# Side-chain edits in a minibinder against a bacterial response regulator

The target is a bacterial response regulator.

Target sequence: MNDTTEQETPRRKKVLLIDDEEDFCFFVKLNLEKTGKYEVITTTSGETGLIMASKEHPDLVLLDIIMPDMNGGQVAGLLLDDANTKDIPVLFITAIASRSETQSQDGIIGGRMFIAKPVTAEELEIKIDSVLHE

Starting binder sequence: SENRIFQKVVVYLFKSSKERLVKMFEFVLEEIKKEGGLLSEKEMKEAKEILKEFKKGELSKDTFIELFLRLLVETGLHPDLHRKFVEEEEAKQ

This is the structural model for those sequences.
């Protein structure tokens, strides 16, 4: 009988990645699922991503900002407008587009809001865990 | 929450006209000047150059927005921008 707050029932968190780069989708799915902590579903299409978010109810959406058909801003707006998805946290992914060498720091204030490509599997897991625990 | 505020800022930037984007970027540059210490002198020069290139049509809207979002995260000014521009728009609804 389970009645208290002191149980542990391991559950994999469901992560939806919407990113038009197929190799990156494969990298993220492989490396996150290998940890045993995540189930990762991916798509290269913003439209498909919206459908998946609504039907699969992921715990987190990883969302590429720049995509050729539907950009990340459009996807993010539609997620906020839909009662089925508006409460799902979104973590944006960006290419580093600095015209400066001053990235000596990671330069990220509030750094849990972005993942910058290229990213290591360890950095990815840390940022995802940070968002999921808040 | 901060994540939700940032998401709204991303959406608002992509919906904005070039003229609106310029106004918002100029607001952020002014806030940086007021606070002091948010950017190095080199970074401030680069931010001003980014705006200049965008005004001249030398940067696409998407590229400018990506650079702008990076500036907002680096300076922590996305809540200030949200308060100044996005909250007014939401209040009209």

Nothing here is measured: all structures and effects on binding are a model's predictions.

## Helix 4 and the periphery of the interface

Predicted affinity for the target falls with the first candidate, which carries the binder edits D62W/E66Q. On helix 4, W62 lies against target I66 much as the aspartate does. Q66 also rests on I66, but lacks the glutamate's hydrogen bonds to target T94 and the A95 backbone, a plausible source of the loss.

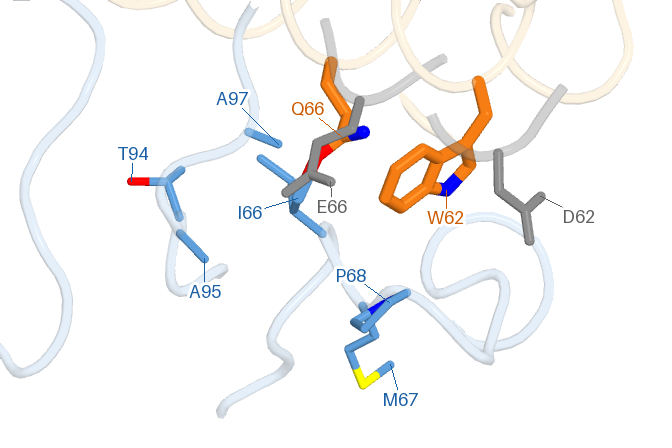
D62W/E66Q near target I66, T94 and A95, with old side chains in gray, new ones in orange and target residues in blue. These views use one predicted model apiece and draw its polar contacts as dashes; the text goes by what most predictions agree on, which may be fewer bonds.

R4H/E43Y/E46Y is expected to weaken binding. On helix 1, R4 leans on target L80 and hydrogen-bonds to the K86 backbone, whereas the shorter histidine only grazes them. The tyrosines on helix 3 offer little in return, and the binder shifts, breaking the bond from E66 to target T94.

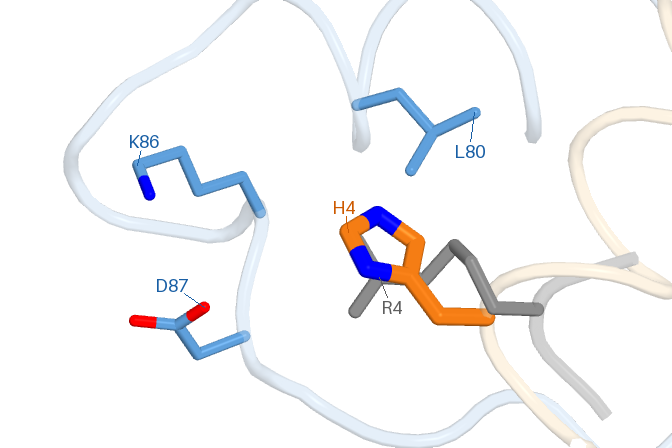
R4H beside target L80, K86 and D87.

When introduced into this binder, E43K/R70V improves predicted binding. The long R70 only brushes target I96, S98 and F114, while valine settles against I96, suggesting that this patch suits a compact nonpolar group. K43 hardly reaches target S100, though with the pose also shifting, neither edit can take sole credit. This candidate becomes the parent sequence, on which further edits are made.

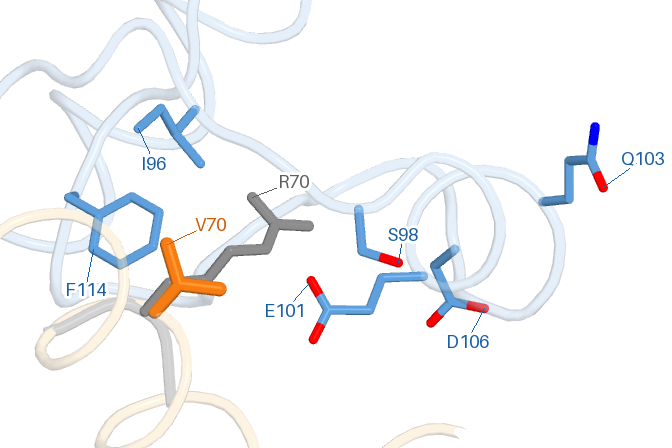
R70V among target I96, S98 and F114.

Modelled affinity rises after K34R/S60E, and both edits join the parent sequence. Neither position 34 on helix 2 nor position 60 in a loop keeps contact with the target, before or after. E66 now sits closely against target T94, but no direct contact of the edited residues explains the gain.

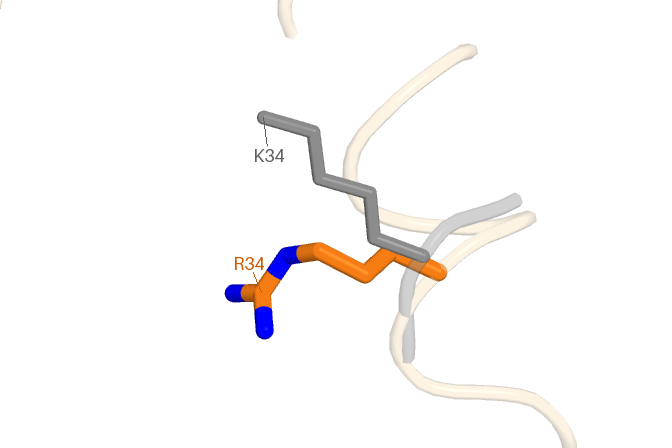
K34R, with no target residue near enough to be drawn.

## The hydrophobic face around target F92 and F114

F6Y/Q7M is expected to reduce binding. On helix 1, Y6 keeps target M113 and F114 but trades F92 for G110. M7 retains the glutamine's nonpolar contacts, yet cannot donate its hydrogen bond to the backbone of target A76. Either loss may outweigh the contacts that N3 gains with target P89 and M113.

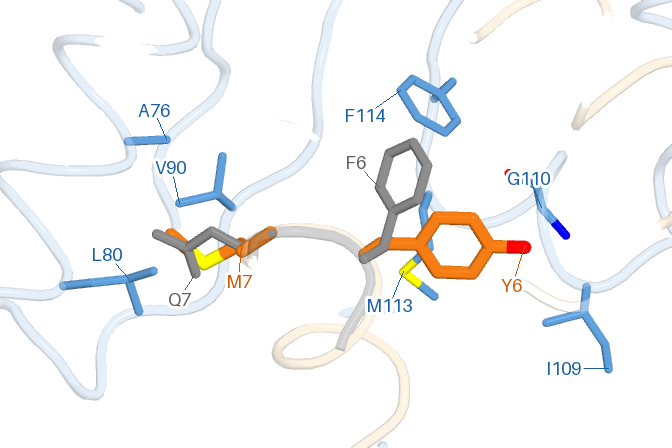
F6Y/Q7M with target A76, L80, G110, M113 and F114.

Introduced into the parent sequence, D62E/V73I impairs predicted binding. Residue 62 remains at the fringe of target I66 and N71, while I73 adds target M113 to the valine's contacts with G110 and F114. The contacts do not explain the decline, although the larger side chain may be crowded.

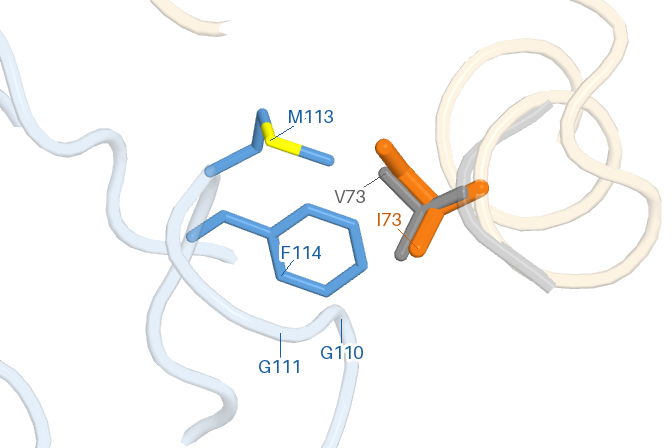
V73I against target G110, M113 and F114.

Computed affinity drops sharply after V73T/E74W. Threonine keeps the valine's shape and its contacts with target G110 and F114, but brings a hydroxyl into largely nonpolar surroundings, where shedding water may be costly. W74 loses the glutamate's faint contact with target D106 and finds no lasting partner. A new hydrogen bond from D62 to target N71 does not compensate.

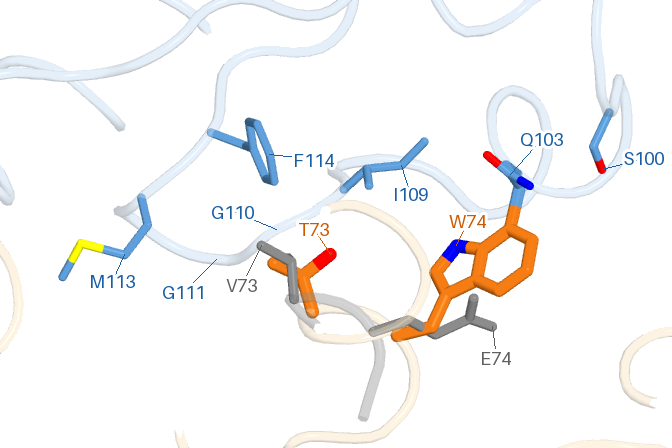
V73T/E74W near target I109, G110, M113 and F114.

R34K/K43E/V70R is expected to weaken binding greatly. These edits restore three starting residues. R70 lies against target A97 in place of the valine's I96 and F114, and E66 loses its close fit with target T94. Position 43 gives up light contacts with target E101, S104 and D106, and position 34 stays clear. The lost hydrophobic contact is a likely contributor, though it is not isolated.

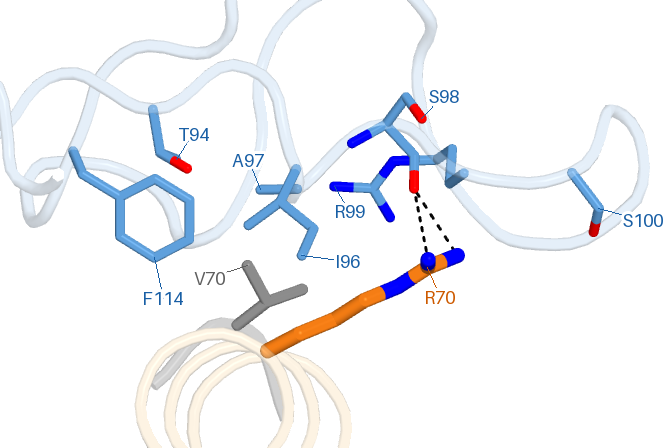
V70R with target T94, I96, A97 and F114.

In this binder, E2Y/L69M/E74K severely impairs modelled binding. Y2 meets target M113 as the glutamate does, and K74 exchanges a glancing contact with target D106 for others with E101 and I109. M69 reaches beyond the leucine's partner, target F114, to I65 and F92, and D62 gains a hydrogen bond to target N71. Broader contact therefore need not mean a better fit, and the cause of the drop is unclear.

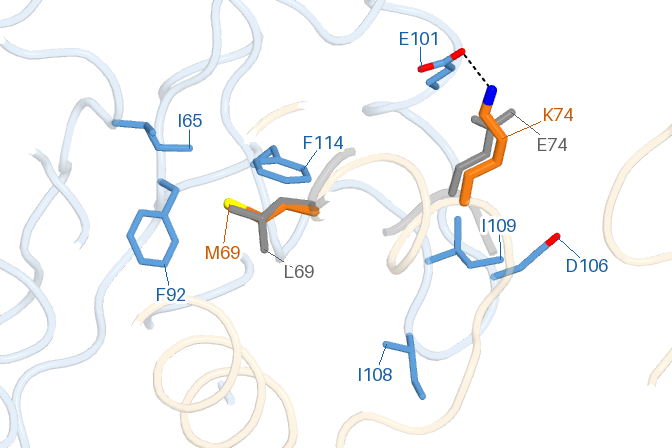
L69M/E74K with target I65, F92, E101, I109 and F114.

## Both ends of helix 1

Predicted affinity improves after N3M/R4Y/K43E, and all three edits are carried forward. M3 gives up the asparagine's hydrogen bond to the backbone of target V90 and nestles among P89, V90, L91 and V131. Y4 stays on target L80 without the arginine's bond to K86, and E43 has no persistent contact. Burial of a flexible, nonpolar methionine is the most natural explanation, although the edits are only seen to help together.

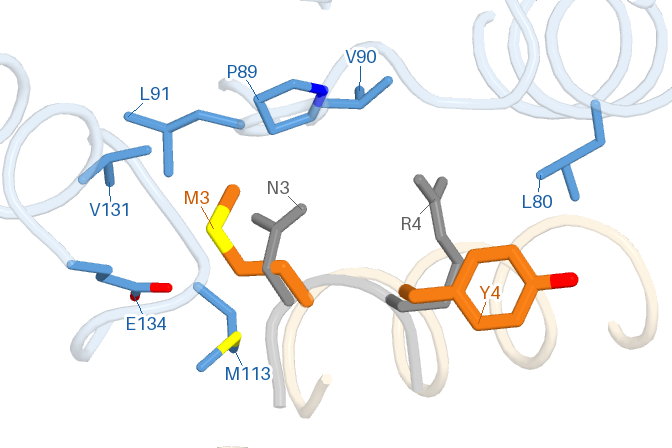
N3M/R4Y with target L80, P89, V90, L91 and V131.

V10A/F14V is expected to weaken binding severely. In the parent sequence, V10 rests on target F92, and the F14 ring covers target I65, N71 and G73. With both side chains shortened, the binder cannot be placed reliably, so its new contacts are unknown. The removed nonpolar bulk probably helps to anchor helix 1.

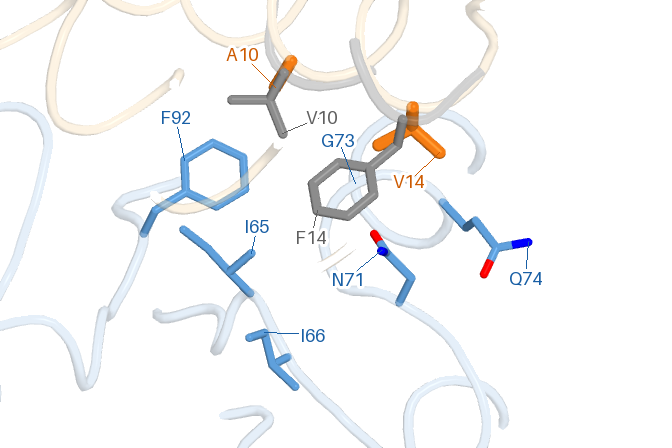
V10A/F14V with target I65, N71, G73 and F92.

## Helix 4 beside target I96 and G110

When introduced into the parent sequence, L67I/V73A has little effect on predicted binding, and it is not retained. I67 contacts target I96 as leucine does. A73 keeps target M113 and F114, and its backbone hydrogen-bonds to that of G110. Elsewhere, V70 gains target T94 while E66 loses its bond to target A95, so gains and losses may cancel.

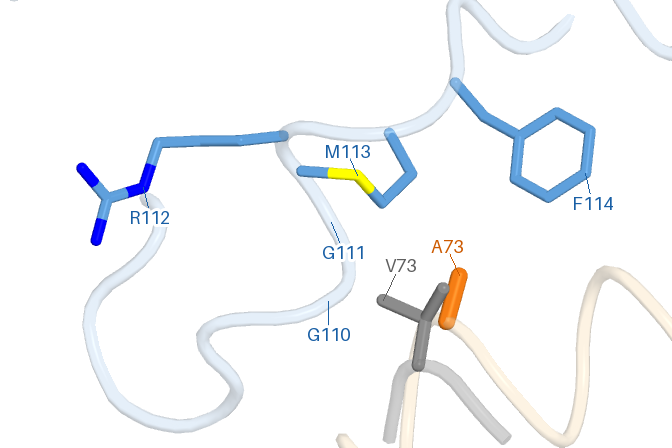
V73A beside target G110, M113 and F114.

Modelled affinity is reduced after E2K/E43N/E74K. Residue 2 still only skims target M113, while N43 and K74 acquire contacts with target T102 and I109, respectively. These additions do not account for the result. Replacing three glutamates makes the binder's net charge considerably more positive, which may play a part.

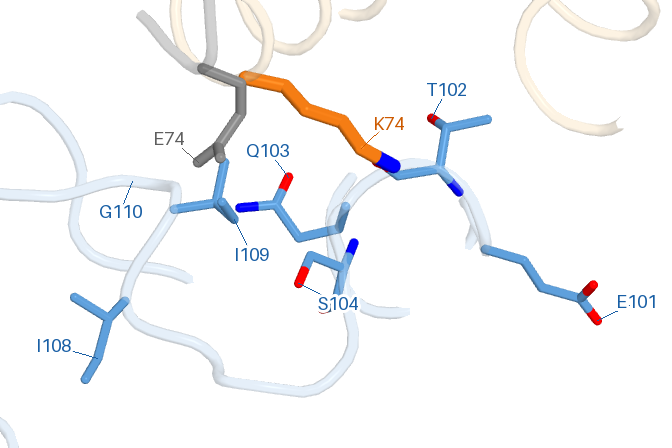
E74K near target E101, T102 and I109.

E30K/L67I is expected to leave binding about as it is, and the parent sequence stands. Position 30 on helix 2 has no stable target contact with either charge, and I67 again preserves the contact with target I96. That contact appears to accept either aliphatic isomer.

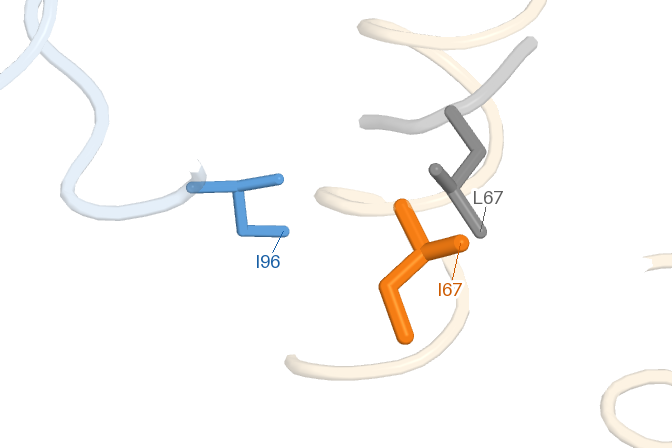
L67I next to target I96.

## The surface from target I65 to L80

Placed in this binder, F14R/E43D greatly impairs predicted binding. No dependable bound arrangement emerges. Since E43 does not engage the target in the parent sequence, the likelier cause is the exchange of an aromatic ring for a charged group over target I65, N71 and G73. This agrees with the earlier candidate lacking F14.

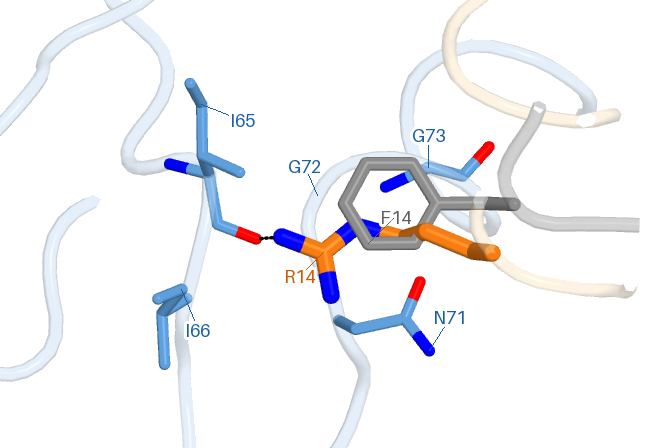
F14R with target I65, N71 and G73.

Computed affinity declines after R34K/D62K. Residue 34 remains away from the target, while K62 lies along target I66, which the aspartate only grazes. Reversing the charge at 62 may be unfavorable, but the loss of R34 could also matter, and the contacts do not distinguish the two.

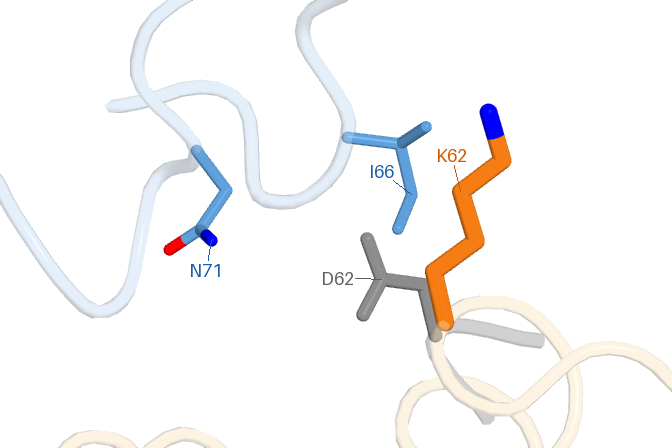
D62K beside target I66 and N71.

K8F/D62V is expected to weaken binding. F8 on helix 1 firms up the lysine's marginal contact with target L80, and V62 does likewise at target I66, so lost contact is no explanation. Candidates with tryptophan, glutamate, lysine or valine at 62 all fare worse. This suggests a preference for the short aspartate, although each carries another edit.

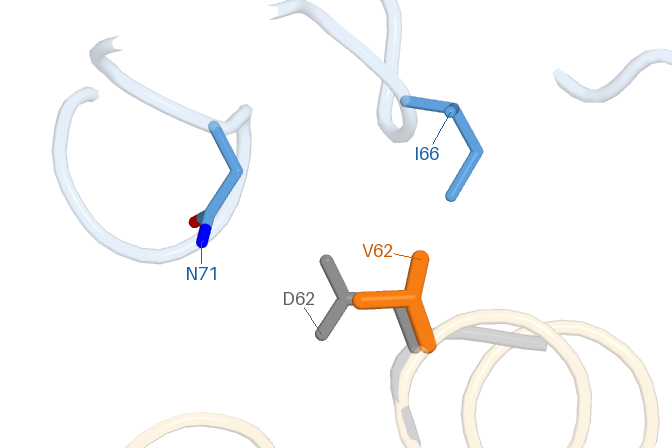
D62V near target I66 and N71.

When introduced into the parent sequence, Q7I/E43Y impairs modelled binding. I7 retains target L80, V90 and F92 but, like methionine, lacks the hydrogen bond to the backbone of target A76. M3 also loses target L91, and Y43 scarcely reaches target S100. Both replacements of Q7 suggest that nonpolar contact cannot stand in for its amide.

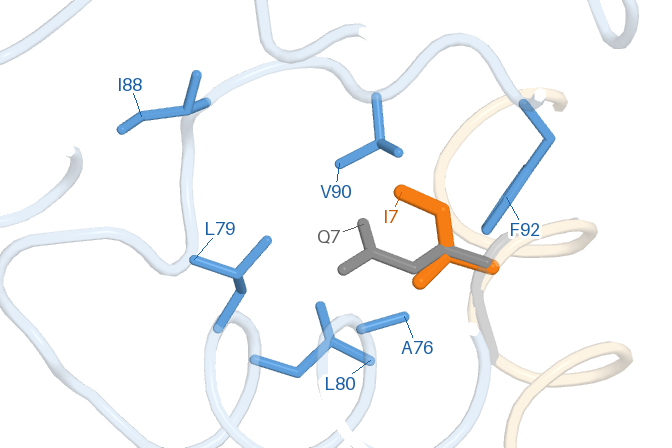
Q7I among target A76, L80, V90 and F92.

## What the target wants from a binder

The best design is the candidate produced by N3M/R4Y/K43E. It differs from the start by N3M/R4Y/K34R/S60E/R70V, with position 43 back at glutamate. It is predicted to bind far better than the starting design, through a confidently modelled interface.

Final binder sequence: SEMYIFQKVVVYLFKSSKERLVKMFEFVLEEIKREGGLLSEKEMKEAKEILKEFKKGELEKDTFIELFLVLLVETGLHPDLHRKFVEEEEAKQ

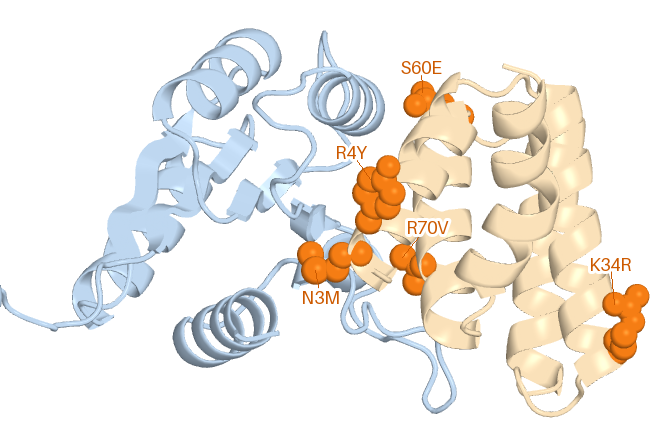
The final complex, with the target in pale blue, the binder in pale orange and side chains that differ from the start as orange spheres.

The predictions favor a largely nonpolar face built from helices 1 and 4. On helix 1, a flexible hydrophobic M3 lies among target P89, V90, L91 and V131, and Y4 covers target L80. F6 and V10 meet target F92, V11 fits against target A76 and G77, and the aromatic F14 spans target I65, N71 and G73. On helix 4, target I96 and F114 suit valine at 70, with leucine or isoleucine at 67. Position 73 does best with a small nonpolar residue, valine or alanine.

Within this face, the predictions favor keeping the polar groups that have specific partners: Q7 for the backbone of target A76, and E66 for target T94 and the A95 backbone. D62, L69, R34 and E60 are also worth retaining, though contacts do not explain why.

The changes to avoid are shrinking the anchors at 10 and 14, placing arginine at 14 or 70, making 73 polar or larger, and removing the hydrogen bonds at 7 or 66. Candidates that replace E74 also fare poorly. Because the edits come in groups, these preferences remain inferences, and an added contact is not in itself a sign of stronger predicted binding.